Binder variants against 3-oxoacyl-ACP synthase

The target is 3-oxoacyl-ACP synthase from Bacillus.

Target sequence: MNNTNMPKGRGMVKWTPFAAMTEQFDGIREIIKEKNKVARPILTSEEIELIENMLLCSLLSEEEVLITYYEDGYLLTNYMTVTDIDPLNCSILCTDAFYNRITLKFMDVVDAK

Starting minibinder sequence: SSEEAGVAYAATFFRRIISLLRLAMREEPEQAEKWFRFASRVFGETRDAIIEFIGDMELLRELEREYEQAKREYLRFRRRYRAAQ

All structures and binding effects described here are computed predictions, not measurements.

Is binding lost with R41Y?

Result: Yes, predicted binding declines sharply. Arg41, on binder helix 2, forms a salt bridge with target Asp84 and a hydrogen bond to the backbone of target Ile85. With tyrosine, the variant cannot be placed reliably on the target, probably because a neutral ring cannot replace the charge pairing. The starting design remains the parent sequence, the best so far.

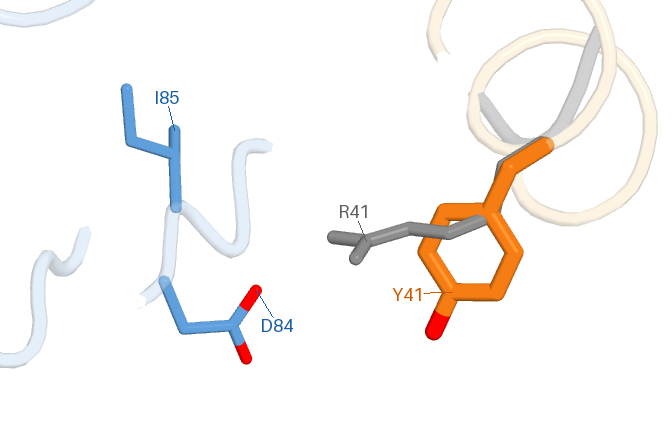
R41Y is laid onto the earlier design's pose, with the old side chain gray, the new one orange, and target Asp84 and Ile85 blue. Only one of the repeated predictions is pictured each time, with dashes for its possible hydrogen bonds; the text follows the consensus of the predictions, so the two can differ.

How do A10E and K34L together rate for binding?

Result: Very harmful, the prediction says. Ala10 on binder helix 1 rests against target Pro87 and Leu88, while Lys34 on helix 2 only grazes target Leu60. The variant has no dependable bound arrangement. A charged glutamate may suit those nonpolar neighbors poorly, but neither substitution is tested alone.

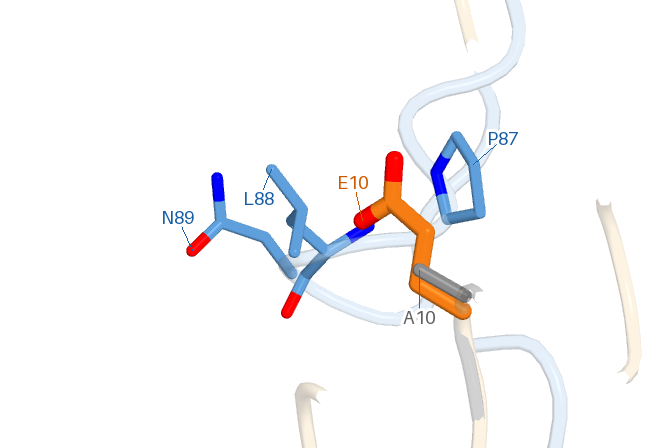
A10E is laid onto the earlier design's pose beside target Pro87, Leu88 and Asn89.

Would ordering G6A give me a better binder than I have now?

Result: No, a binder predicted to be equivalent. Gly6 on binder helix 1 brushes target Pro87 and Leu88, and alanine's methyl group settles against that leucine. The added contact brings no evident benefit, so glycine stays.

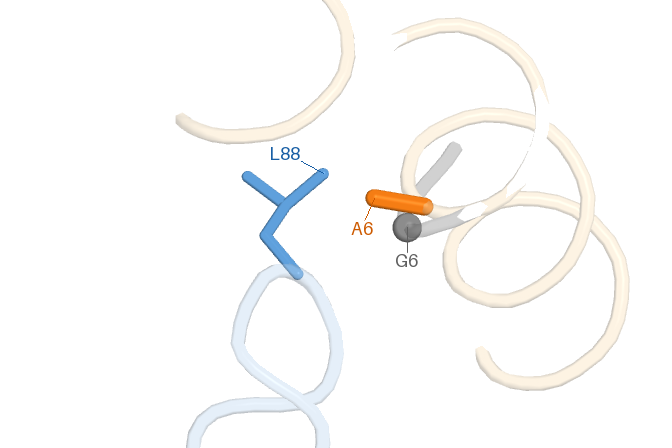
G6A is shown with target Leu88.

Is binding lost with F38L?

Result: No, a large gain is predicted. Phe38 on binder helix 2 contacts target Leu56, Leu59 and Ile85. Leucine instead meets target Leu59 and Leu60, and binder Trp35 gains contact with target Cys57. The smaller, branched side chain may let the binder fit more closely against this leucine-rich target helix. F38L enters the parent sequence.

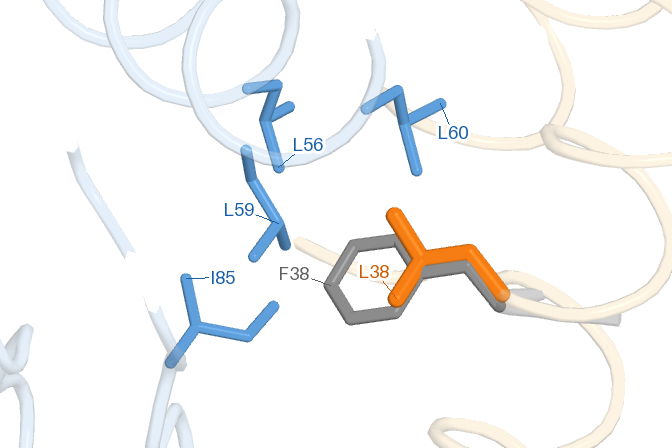
F38L is shown with target Leu56, Leu59, Leu60 and Ile85.

How does Y9E with F13Y rate as a modification?

Result: Strongly harmful to predicted binding. On binder helix 1, Tyr9 hydrogen-bonds to target Glu52 and lies against target Pro87, Cys90 and Phe106. Binder Phe13 touches target Glu52, Leu56, Ile85, Pro87 and Phe106. No convincing complex emerges for the variant. A new negative charge near that glutamate, or a hydroxyl in mostly nonpolar surroundings, could be responsible.

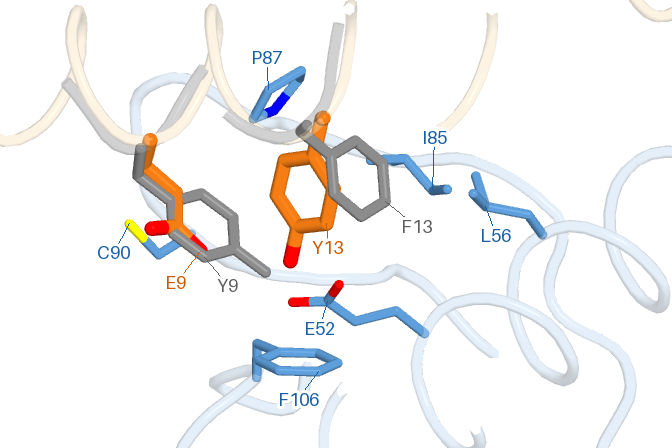
F13Y and Y9E are shown with target Glu52, Leu56, Ile85, Pro87, Cys90 and Phe106.

Would ordering Y9F give me a better binder?

Result: No, an equivalent one is expected. Binder Phe9 keeps the ring contacts with target Pro87, Cys90 and Phe106 but lacks the hydroxyl that bonds to target Glu52. That hydrogen bond therefore appears dispensable. The parent sequence is unchanged.

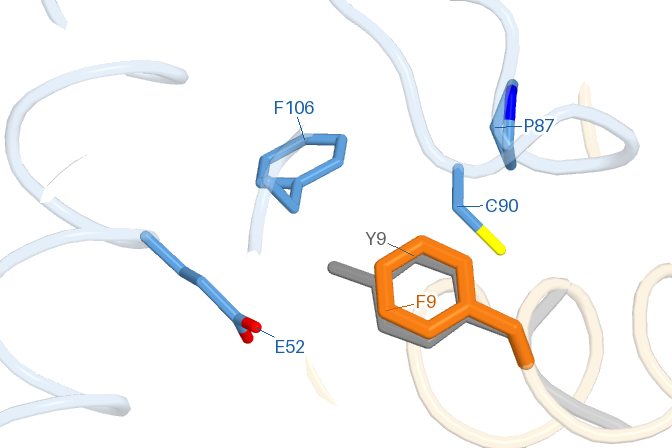
Y9F is shown with target Glu52, Pro87, Cys90 and Phe106.

Is binding lost with A49I?

Result: Yes, modelled binding falls steeply. Position 49 on binder helix 2 contacts target Leu88 as either alanine or isoleucine, so the contacts do not explain the drop. There may be too little room for a bulkier, beta-branched side chain.

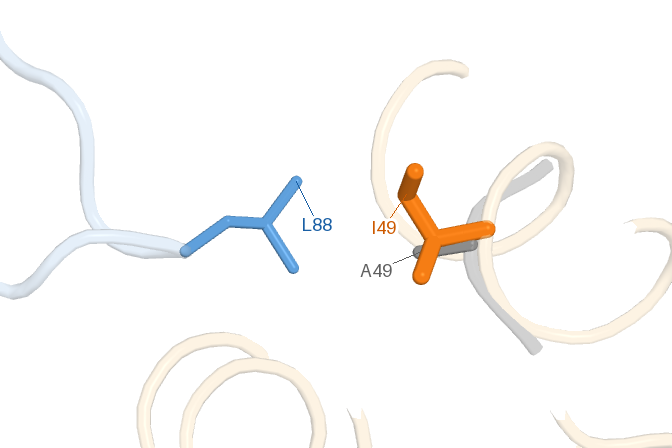
A49I is shown with target Leu88.

How do Y9W and I17R together rate?

Result: Very harmful to computed binding. Of Tyr9's target partners, binder Trp9 keeps only Cys90. Further along helix 1, Arg17 retains isoleucine's contact with target Leu56 and adds a salt bridge to target Glu52 and a hydrogen bond to target Asn53. Binder Leu38 shifts from target Leu59 to Leu56. The new polar bonds apparently cannot offset the disturbed packing, though either substitution could be at fault.

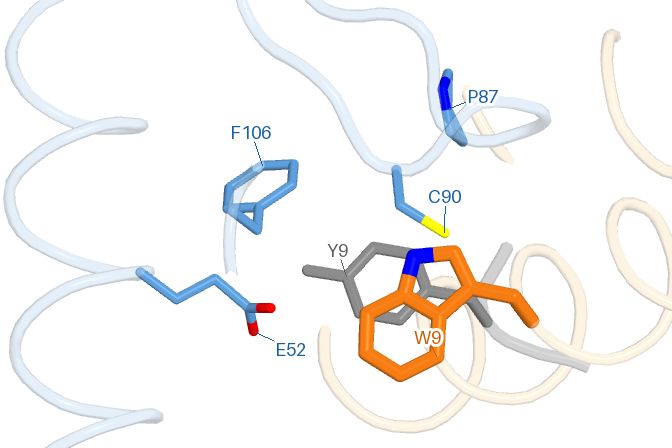
Y9W is shown with target Glu52, Pro87, Cys90 and Phe106.

Would ordering Y9Q with R41T give me a better binder?

Result: No, a far worse one is predicted, with no trustworthy placement on the target. The pair removes both the binder ring facing target Pro87, Cys90 and Phe106 and the arginine holding target Asp84 and Ile85. Either loss could matter, and this variant cannot separate them.

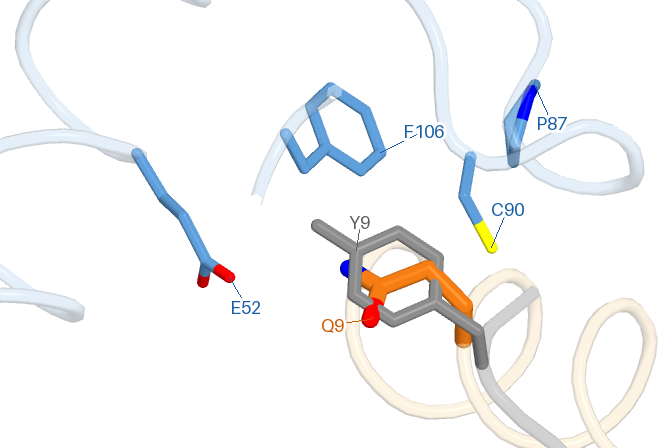
Y9Q is shown with target Glu52, Pro87, Cys90 and Phe106.

Is binding lost with Y9F plus Q31M?

Result: No, predicted binding is gained. Binder Phe9 again keeps the ring contacts and gives up the bond to target Glu52. On binder helix 2, Gln31 has no consistent partner, whereas methionine reaches target Leu60. Since Y9F alone is neutral in the same parent sequence, this added nonpolar contact is the likely source of the gain. Both substitutions are carried forward.

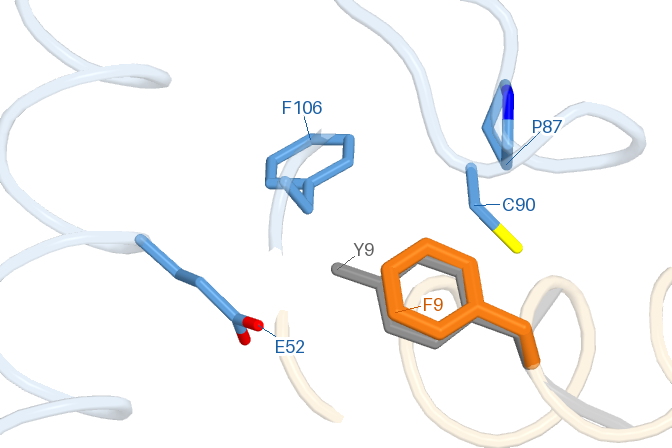
Y9F is shown beside target Glu52, Pro87, Cys90 and Phe106.

How does E45R rate as a modification?

Result: Harmful, according to the prediction. Glu45 on binder helix 2 skims target Pro87 and Leu88, and arginine is similarly loose against target Ile85 and Leu88. Elsewhere, binder Trp35 loses target Cys57, and binder Arg41 loses its bond to the target Ile85 backbone. Another positive charge one helical turn away may unsettle Arg41.

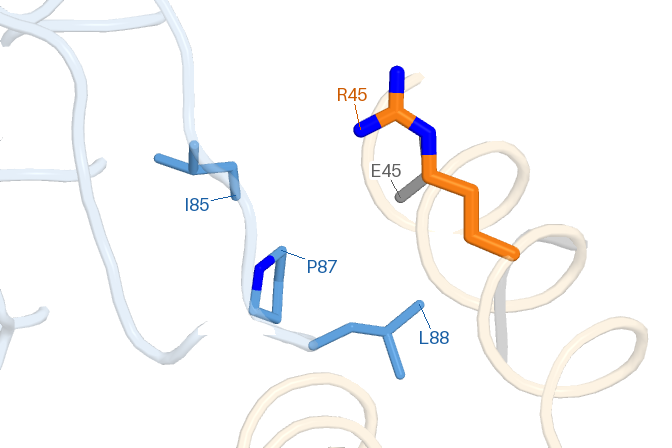
E45R is shown with target Ile85, Pro87 and Leu88.

Would ordering F13V give me a better binder than I have now?

Result: Yes, a better binder is predicted. Phe13 on binder helix 1 spans target Glu52, Leu56, Ile85, Pro87 and Phe106, while valine keeps only Pro87. The contacts alone do not explain the gain, but the large ring may crowd the interface. F13V joins the parent sequence.

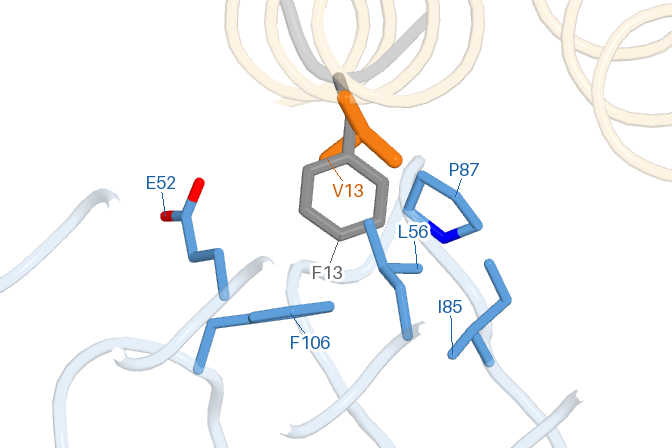
F13V is shown with target Glu52, Leu56, Ile85, Pro87 and Phe106.

Is binding lost with F9I and A10M together?

Result: Yes, a large decline is predicted. Binder Ile9 keeps target Cys90 but loses the ring's contacts with target Pro87 and Phe106. Binder Met10 meets target Pro87 and Leu88 as alanine does, while binder Ala49 loses that leucine. Isoleucine may reach too little of the surface, or methionine may push the chains apart.

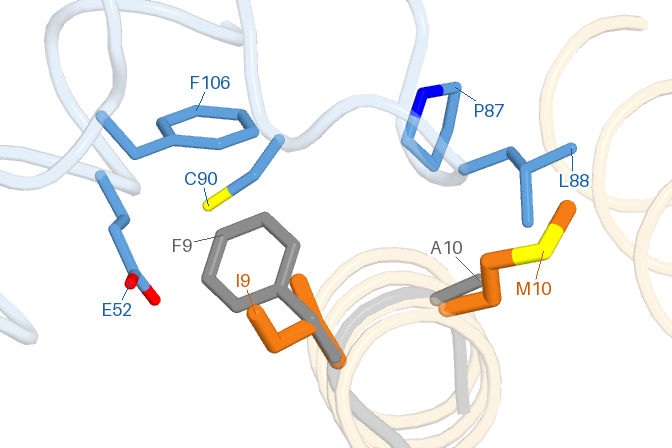
F9I and A10M are shown with target Glu52, Pro87, Leu88, Cys90 and Phe106.

How does K34V rate for binding?

Result: Harmful, as modelled. In the current parent sequence, Lys34 on helix 2 lies along target Leu60 and hydrogen-bonds to its backbone. Valine hardly reaches that residue, suggesting that lysine's length and terminal amine are useful here.

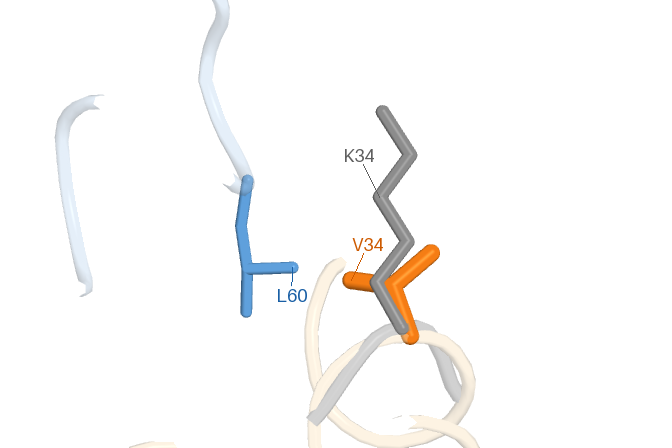
K34V is shown with target Leu60.

Would ordering V7I with E45M give me a better binder?

Result: No, the prediction is an equivalent binder. Position 7 on binder helix 1 stays at the fringe of target Leu88. On helix 2, Met45 turns glutamate's glancing contact with target Pro87 and Leu88 into closer packing. The pair shows no net benefit and is not kept.

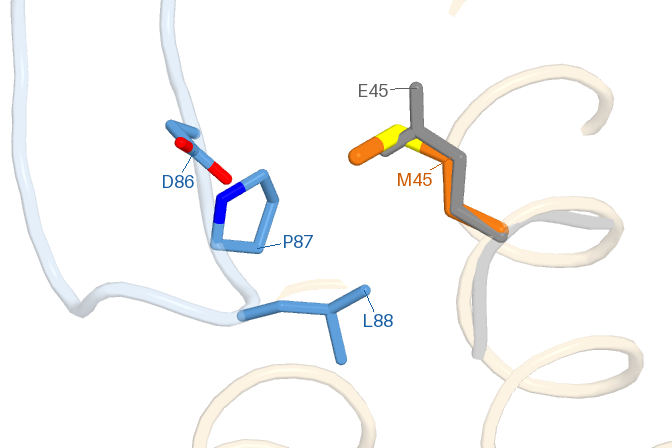
E45M is shown with target Asp86, Pro87 and Leu88.

Is binding lost with I17M?

Result: Yes, predicted binding declines. Either side chain on binder helix 1 contacts target Leu56. With methionine, however, binder Arg16 loses that leucine and binder Lys34 loses its bond to the target Leu60 backbone. The more compact isoleucine may support the surrounding fit better.

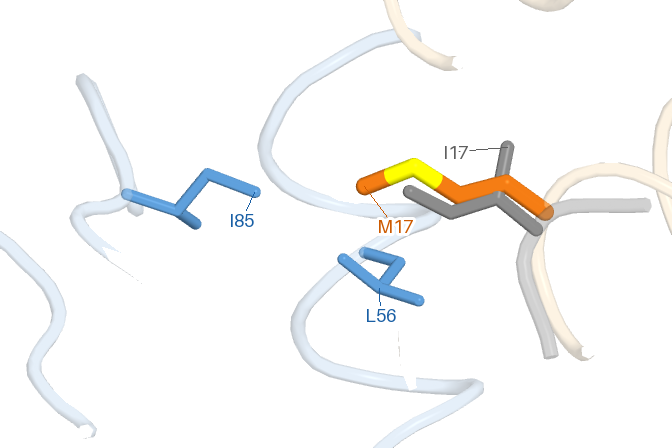
I17M is shown with target Leu56 and Ile85.

The best design overall carries Y9F, F13V, Q31M and F38L. It is predicted to bind far better than the start, and its interface is modelled with confidence.

Final sequence: SSEEAGVAFAATVFRRIISLLRLAMREEPEMAEKWFRLASRVFGETRDAIIEFIGDMELLRELEREYEQAKREYLRFRRRYRAAQ

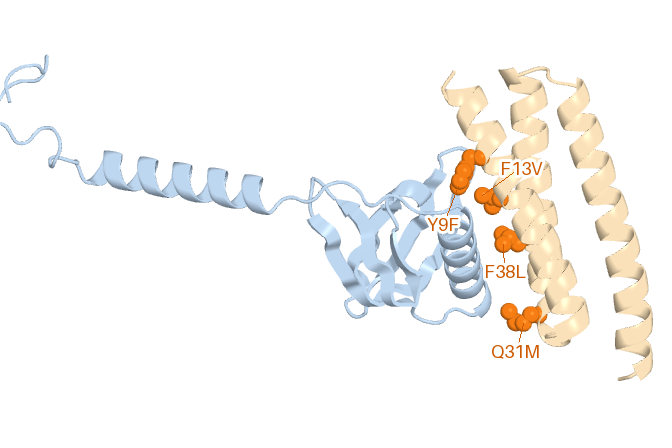
The final complex shows the target in pale blue and the binder in pale orange, with side chains that differ from the start as orange spheres.

Against this target, the predictions favor closely fitted nonpolar side chains flanked by positive charges. Binder helix 1 does best with phenylalanine or tyrosine at position 9, facing target Pro87, Cys90 and Phe106, and with valine over phenylalanine at 13. Small binder residues Ala10 and Ala49, together with Val42, cover the target loop at Pro87 and Leu88. Binder Ile17, Leu20, Met31, Trp35 and Leu38 supply a hydrophobic face for the target helix bearing Leu56, Leu59 and Leu60. Around these, binder Arg16 pairs with target Glu49 and Glu52, binder Arg41 pairs with target Asp84, and binder Lys34 bonds to the target Leu60 backbone.

The predictions disfavor tyrosine at binder position 41, valine at 34, isoleucine at 49, methionine at 17 and arginine at 45. Larger residues at 10 and other replacements for the ring at 9 also look unfavorable, though that evidence comes only from paired substitutions. Overall, they favor side chains that fit and preserve their neighbors' contacts over those that simply touch more of the target.